# Substitutions in a minibinder against a Bacillaceae MerR family transcriptional regulator

Target sequence: MHYYTKSQLAKKCNMPESTLHNRLDDFSEYFSPIEVNNQLYYKERDTYKLRVIQGMRTTKPAHSTSEIRKVLKEINKDFKKLDELEQFLNKIK

Starting binder: DKDRKKKKKLFKLFDILRDNKGFLNYIEYLLDELDKLEKELKKIDVDDEIRKEMLKEIKEMKKEVKKRKREIEEADEEDEEEE

Structure prediction before any mutation:
Amino acid sequence: MHYYTKSQLAKKCNMPESTLHNRLDDFSEYFSPIEVNNQLYYKERDTYKLRVIQGMRTTKPAHSTSEIRKVLKEINKDFKKLDELEQFLNKIK
Amino acid sequence: DKDRKKKKKLFKLFDILRDNKGFLNYIEYLLDELDKLEKELKKIDVDDEIRKEMLKEIKEMKKEVKKRKREIEEADEEDEEEE
Repeated sequence: MHYYTKSQLAKKCNMPESTLHNRLDDFSEYFSPIEVNNQLYYKERDTYKLRVIQGMRTTKPAHSTSEIRKVLKEINKDFKKLDELEQFLNKIK
Repeated sequence: DKDRKKKKKLFKLFDILRDNKGFLNYIEYLLDELDKLEKELKKIDVDDEIRKEMLKEIKEMKKEVKKRKREIEEADEEDEEEE
């Protein structure tokens, strides 16, 4: 599994670093980065959440924070189930 | 009743996301990952009953994700005709 810094995520999402920082800060409870040597690292899958957030924020009219949270909650449910399937498959190999 | 209302609100939220390319990319990513898991599961040497149960879970998730994709695509078509 690949892990990325904020700067690397910003490049992958084609998003200014300041914008990415604000999105991660506003919706921090929906991300679970790991910390190594005081540096936060994010998963590749987090790019899909960030692109959804950005799309919802740039729509006219922009979606509310509450609507974005509902979508992120559903995305995290799907990713959790996918992760459980992957872990089980790796265990039985 | 609570579960029905939650499902109905969730479908309405996905409707308003039909123009969100990020959300569509997310849907396609889920389907691709599930396909990879299904293919790998068919190759490994594992008990048939375990394989069968896991395939069932993968197929159920694929079905739900495909239903979301179809609902998004149908909403787009309705908007074009109302014009």

All structures and outcomes here come from computed predictions of the interface, and no affinity has been measured.

## The binder's second helix and its neighbours

The first mutant is L37I+I50D. Binder Leu37 rests on target Leu85 and Glu86, and binder Ile50 on target Phe88. The pair is predicted to be neutral, so the starting design remains the current lead. Ile37 keeps only target Glu86, while Asp50 meets target Ile92 and binder Ile44 leaves it. These contacts appear able to rearrange at little cost.

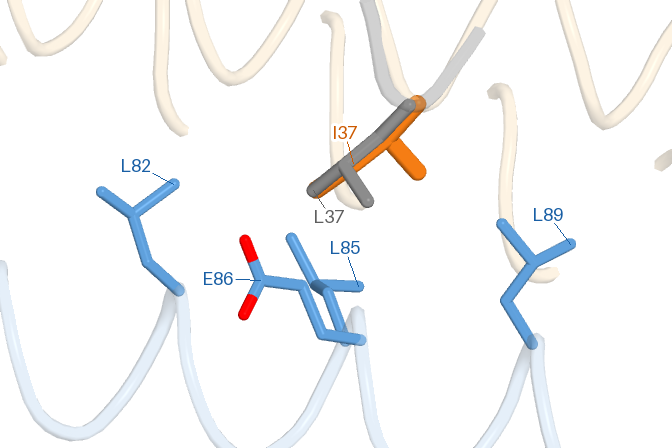
L37I beside target Leu82, Leu85, Glu86 and Leu89, with the old side chain gray, the new one orange and target residues blue. Each close-up shows one of several predicted models, with close polar atoms joined by dashes; a bond that most other predictions lack is treated as absent in the text.

N20E+E40F changes binder Asn20, a loop residue against target Gly55, and binder Glu40, which touches target Leu89 and forms a salt bridge with Lys93. This mutant is predicted to bind far more weakly and is dropped. It has no reliable placement on the target. Losing the salt bridge may matter, but the two substitutions cannot be separated.

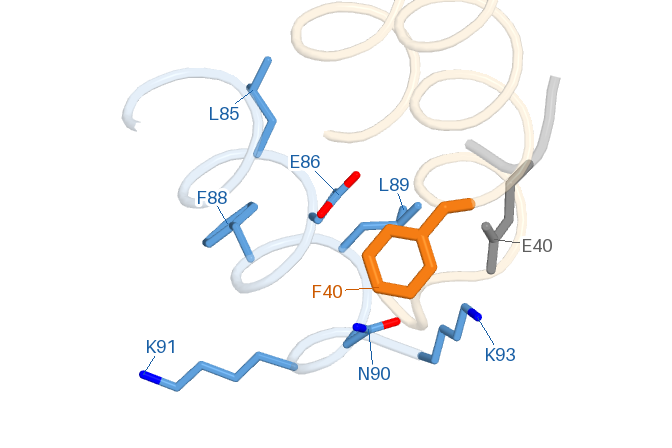
E40F laid onto the current lead's pose, near target Glu86, Leu89 and Lys93.

In E33L+L37R, binder Glu33 starts against target Leu82, close to the like charge of Glu86, and binder Leu37 against target Leu85 and Glu86. The prediction is deleterious, and the current lead stays. Leu33 keeps its contact, while Arg37 forms a salt bridge with target Glu86 but gives up Leu85. Binder Tyr29 also loses its hydrogen bond to target Arg45. The new ion pair may be poor compensation for lost nonpolar packing.

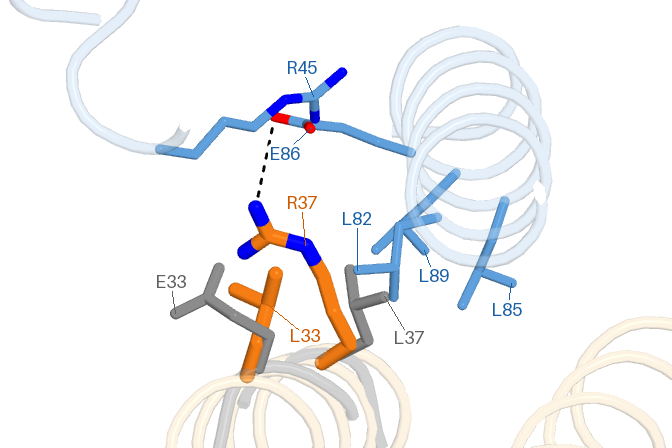
E33L and L37R with target Arg45, Leu82, Leu85, Glu86 and Leu89.

F14Y+Y26R alters binder Phe14, which grazes target Glu74, and binder Tyr26, which lies against target Tyr48, Ile75, Asp78 and Phe79 and hydrogen bonds to Asp78. Much weaker binding is predicted, and neither substitution is kept. The model cannot settle on a pose. Arg26 is the likelier cause, since it brings a charge to a largely hydrophobic patch.

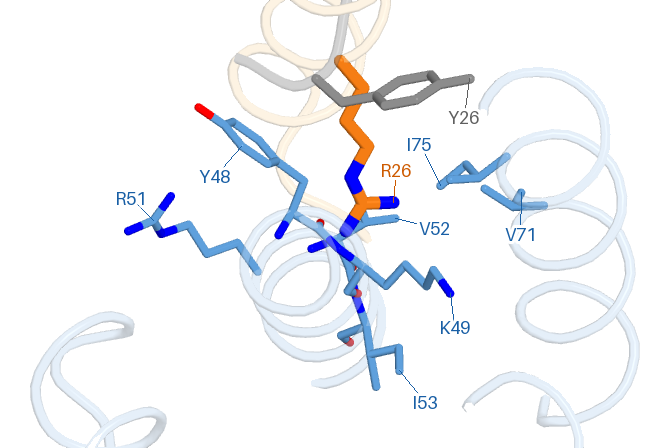
Y26R laid onto the current lead's pose, near target Tyr48, Arg51, Val52 and Ile75.

L34I+L37I swaps two binder leucines for their isomer: Leu34 on target Leu82, and Leu37 on target Leu85 and Glu86. Predicted binding is essentially unchanged, as is the current lead. Ile34 only skims its partner, while Ile37 holds both of its own. Preserving hydrophobic character seems sufficient here.

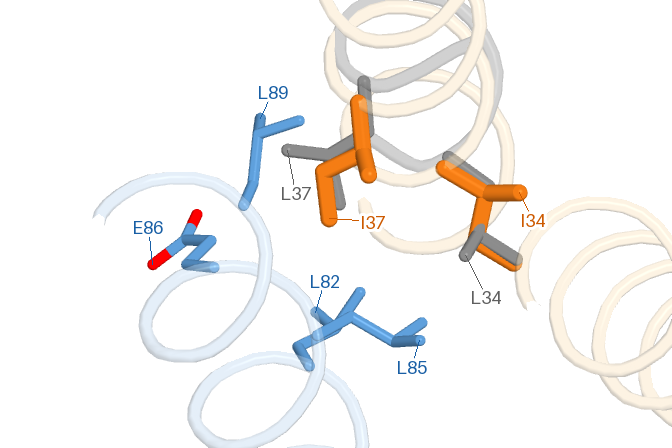
L34I and L37I facing target Leu82, Leu85, Glu86 and Leu89.

Y29F+L37M removes the hydroxyl of binder Tyr29, which hydrogen bonds to target Arg45 and packs against it, Tyr48 and Phe79. It also replaces binder Leu37, on target Leu85 and Glu86. The mutant is predicted to be neutral and is set aside. Phe29 retains both aromatic partners, and flexible Met37 additionally reaches target Leu82 and Leu89. Either the hydrogen bond is dispensable or the wider packing offsets its loss.

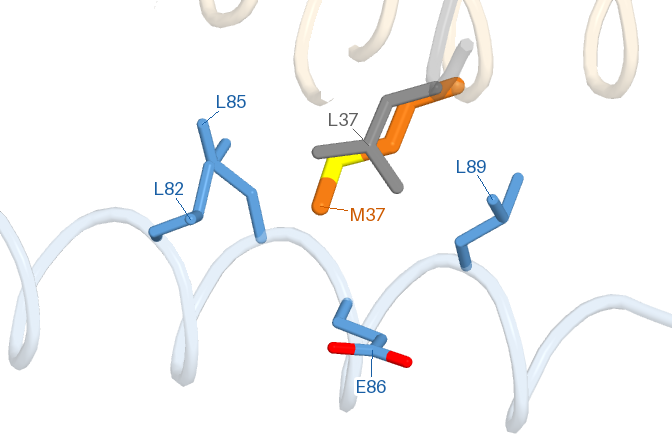
L37M among target Leu82, Leu85, Glu86 and Leu89.

N20Y+Y26K replaces binder Asn20, beside target Gly55, and binder Tyr26, on target Tyr48, Ile75, Asp78 and Phe79. It is predicted to be strongly deleterious and goes no further. Tyr20 hardly reaches target Gly55. Lys26 keeps the hydrophobic neighbours and forms a salt bridge with target Asp78, while the binder loses contacts with target Arg45, Met56 and Glu67. The cost of partly burying a charge plausibly outweighs the salt bridge.

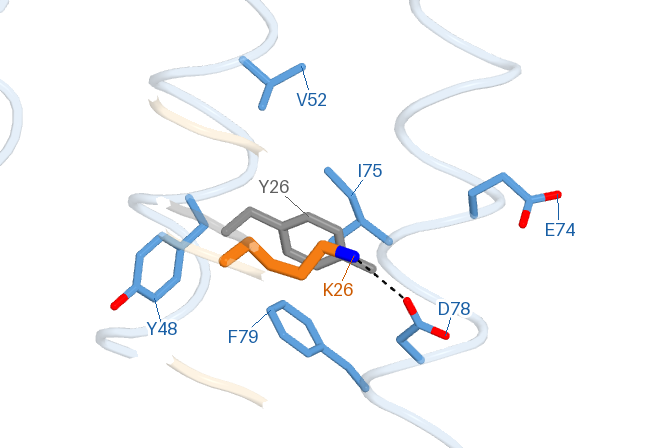
Y26K with target Tyr48, Ile75, Asp78 and Phe79.

## The binder's first helix and loops

L13T+V46A shortens binder Leu13, which covers target Glu67, Lys70 and Val71, and binder Val46, a loop residue on target Ile92. The predicted effect is neutral, leaving the current lead in place. Thr13 has no stable contact and Ala46 only brushes target Ile92, which binder Ile50 now touches. Both original side chains probably contribute little.

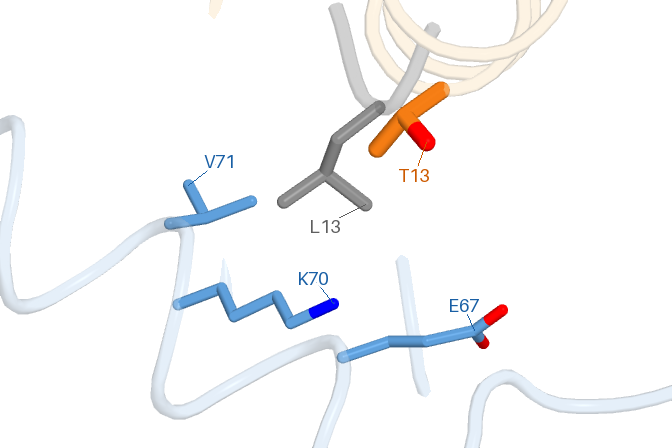
L13T opposite target Glu67, Lys70 and Val71.

L13I+N20D again changes binder Leu13, on target Glu67, Lys70 and Val71, along with binder Asn20, on target Gly55. Binding is predicted to be about the same, and the mutant is not adopted. Neither new residue holds a contact, further suggesting that this edge of the interface carries little weight.

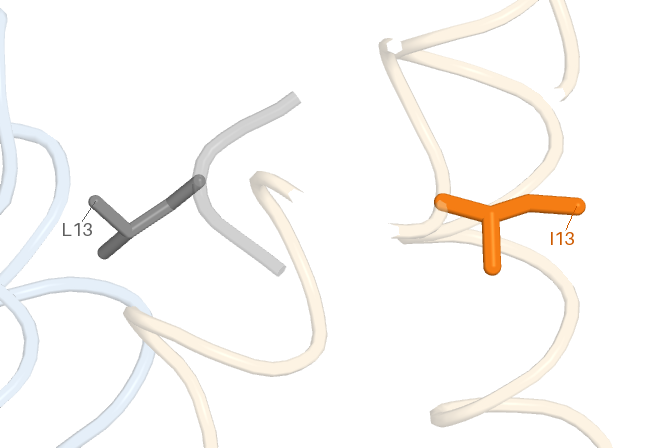
L13I with the old binder laid onto the new pose and no target residue close enough to draw.

In L10H+V46Q, binder Leu10 has no regular partner, and binder Val46 touches target Ile92. This pair is predicted to be neutral, so the current lead stands. Neither His10 nor Gln46 engages the target consistently. Polar side chains are presumably tolerated because they can face solvent.

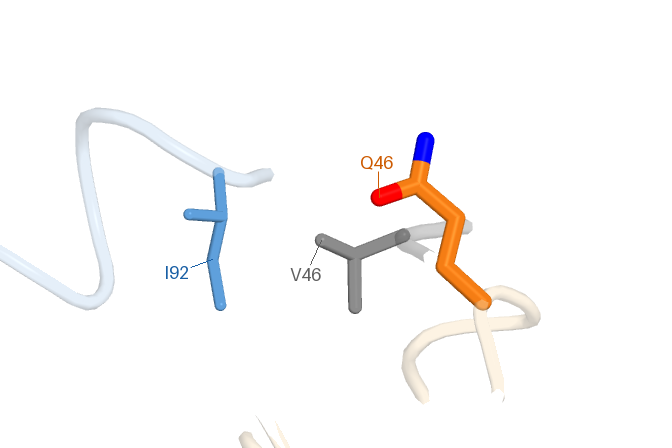
V46Q near target Ile92.

## Contacts around target Phe79 and Phe88

Y26K+Y29A replaces both binder tyrosines on target Tyr48 and Phe79, whose hydrogen bonds go to target Asp78 and Arg45, respectively. A large loss of binding is predicted, and the mutant is discarded. No dependable pose emerges. All three mutants with a positive charge at binder position 26 fare badly, although removing the second ring may add to the damage here.

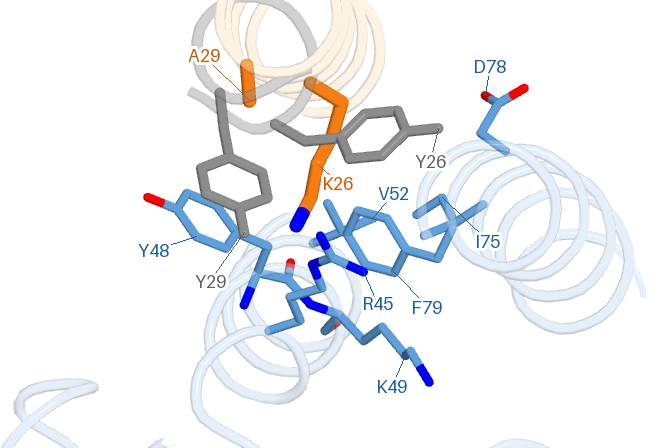
Y26K and Y29A laid onto the current lead's pose, near target Arg45, Tyr48, Asp78 and Phe79.

L17V+M54L changes binder Leu17, on target Met56 and Val71, and binder Met54, which reaches from the third helix to target Leu85, Phe88 and Leu89. The substitutions are predicted to be neutral and are not retained. Val17 keeps only target Val71, and Leu54 keeps Phe88 and Leu89. Enough nonpolar packing apparently survives at both sites.

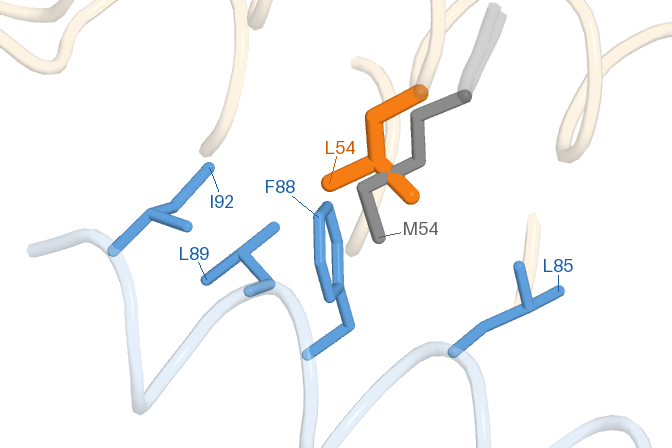
M54L facing target Leu85, Phe88, Leu89 and Ile92.

N20Y+M54L alters binder Asn20, on target Gly55, and binder Met54, on target Leu85, Phe88 and Leu89. Predicted binding hardly moves, and the current lead holds. Tyr20 makes no lasting contact, and Leu54 again meets target Phe88 and Leu89. Tolerance of N20Y here points to Y26K as the main liability when those two are paired.

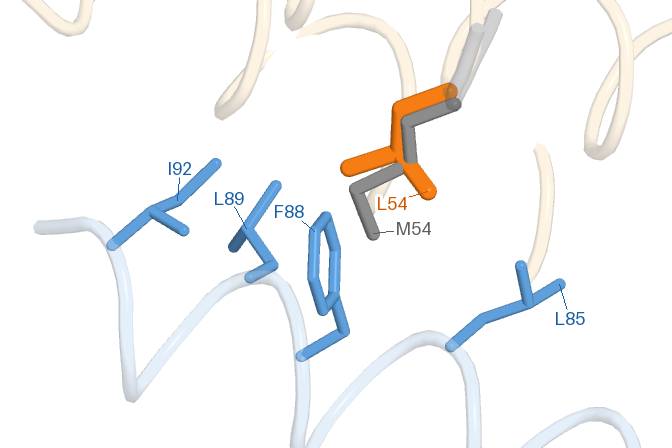
M54L alongside target Leu85, Phe88, Leu89 and Ile92.

I50D+M54L changes binder Ile50, on target Phe88, together with binder Met54, on target Leu85, Phe88 and Leu89. The mutant is predicted to bind more tightly and becomes the current lead. Asp50 meets target Ile92, and Leu54 keeps all of methionine's partners. Binder Glu53 gains target Phe88, while binder Glu57 gains target Leu85 and a salt bridge with Lys81. Each substitution appears in earlier neutral pairs, so the benefit may need both, perhaps through better seating of the third helix.

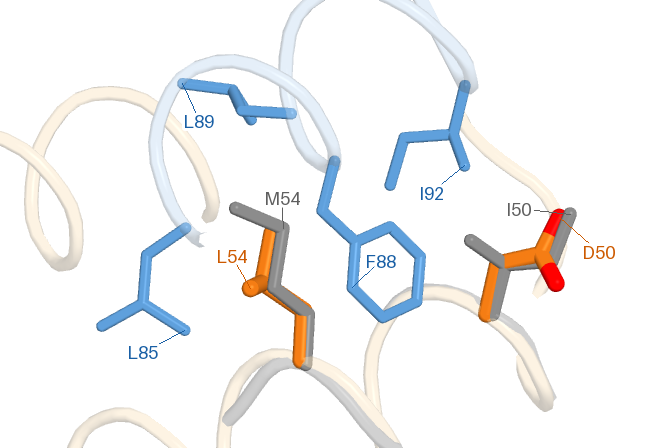
I50D and M54L with target Leu85, Phe88, Leu89 and Ile92.

On this new background, L34E+L54D puts acids in place of binder Leu34, on target Leu82, and binder Leu54, on target Leu85, Phe88 and Leu89. The prediction is severely deleterious, so the current lead is kept. The pose shifts, Glu34 scarcely touches target Leu82, and Asp54 disengages. Carboxylates are costly to strip of water and probably suit this hydrophobic face poorly, though either could be responsible.

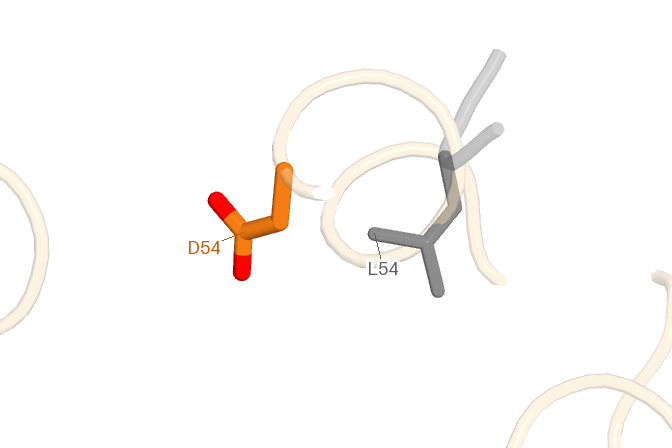
L54D with the old binder laid onto the new pose and no target residue near enough to draw.

D50M+E57W replaces binder Asp50, on target Ile92, and binder Glu57, which touches target Leu85 and pairs with Lys81. Weaker binding is predicted, and the mutant is dropped. Met50 turns to target Phe88, and Trp57 keeps Leu85 without the salt bridge. Binder Glu40 and Leu41 lose target Leu89, and binder Glu53 loses Phe88. The added hydrophobic bulk may undo the improved fit of the helices.

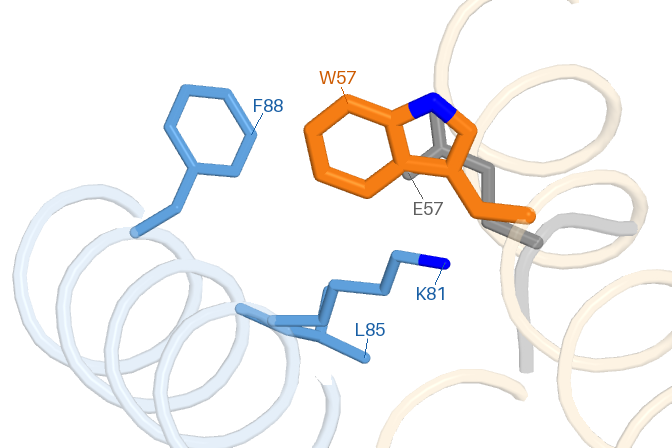
E57W beside target Lys81, Leu85 and Phe88.

## Contacts near target His63 and Asp78

I16Q+Y26L changes binder Ile16, now only grazing target His63, and binder Tyr26, now on target Ile75, Asp78 and Phe79 with a hydrogen bond to Asp78. The pair is predicted to be beneficial and takes over as the current lead. Gln16 and binder Leu17 settle against target His63, and binder Phe14 gains target Glu74. Leu26 fits against target Tyr48, Ile75 and Phe79 without the hydrogen bond. Unlike arginine or lysine, leucine brings no charge to this patch, which may explain its acceptance, but neither substitution alone can claim the gain.

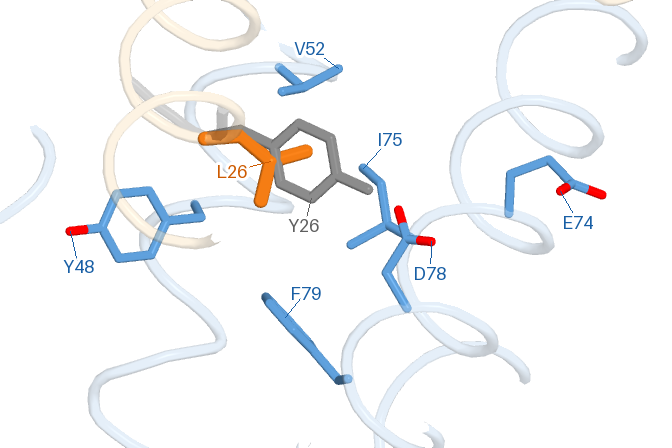
Y26L among target Tyr48, Val52, Ile75, Asp78 and Phe79.

D15A+M61F replaces binder Asp15, which has no steady partner, and binder Met61, on target Asp78, Lys81 and Leu82. It is predicted to be neutral and is not carried forward. Ala15 stays clear of the target, and Phe61 keeps methionine's partners. The ring seems to cover the same surface with no added benefit.

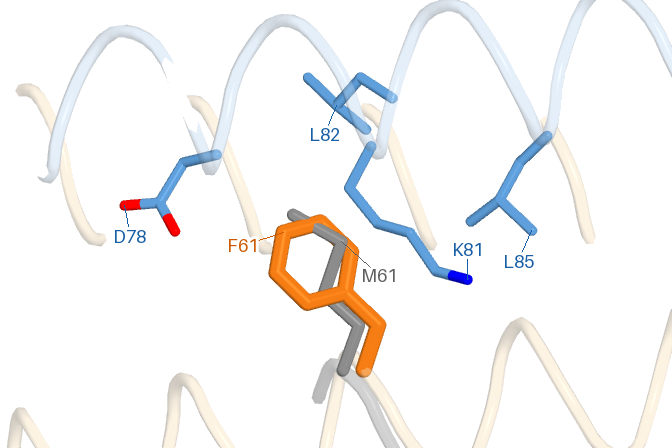
M61F against target Asp78, Lys81, Leu82 and Leu85.

## What the predictions favor at this interface

The best design overall carries I16Q+Y26L+I50D+M54L. It has a confidently modelled interface and is predicted to bind more tightly than the start.

Final binder: DKDRKKKKKLFKLFDQLRDNKGFLNLIEYLLDELDKLEKELKKIDVDDEDRKELLKEIKEMKKEVKKRKREIEEADEEDEEEE

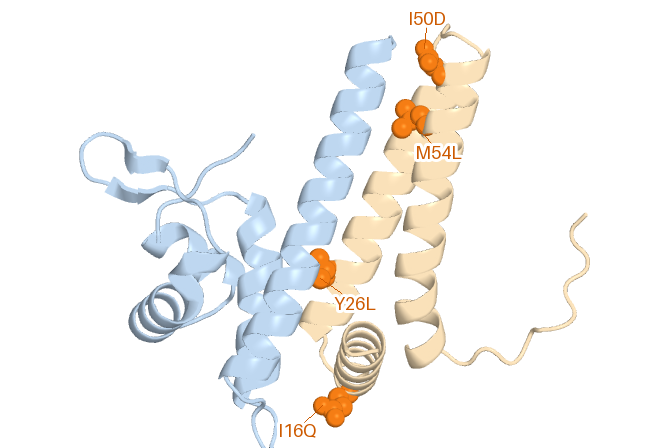
The whole final complex, with the target pale blue, the binder pale orange and side chains that differ from the start as orange spheres.

The predictions favor nonpolar packing on two target patches. At target Tyr48, Ile75 and Phe79, they favor leucine or tyrosine at binder position 26, with an aromatic ring beside it at 29. Along target Leu82, Leu85, Phe88 and Leu89, they favor leucine or isoleucine at binder position 34, either of those or methionine at 37, and leucine at 54, paired with aspartate at 50.

Around these patches, the favored design has binder Gln16 on target His63 and salt bridges from binder Glu40 to target Lys93 and binder Glu57 to target Lys81, though none is tested alone. Binder positions 10, 13, 15 and 46 look permissive, and 61 accepts methionine or phenylalanine.

The predictions disfavor mutants that put charge into the hydrophobic patches, whether arginine or lysine at binder position 26, arginine at 37, or acids at 34 and 54 together, even when a new salt bridge forms. They also disfavor the mutants that trade binder Glu40 or Glu57 for a bulky aromatic residue.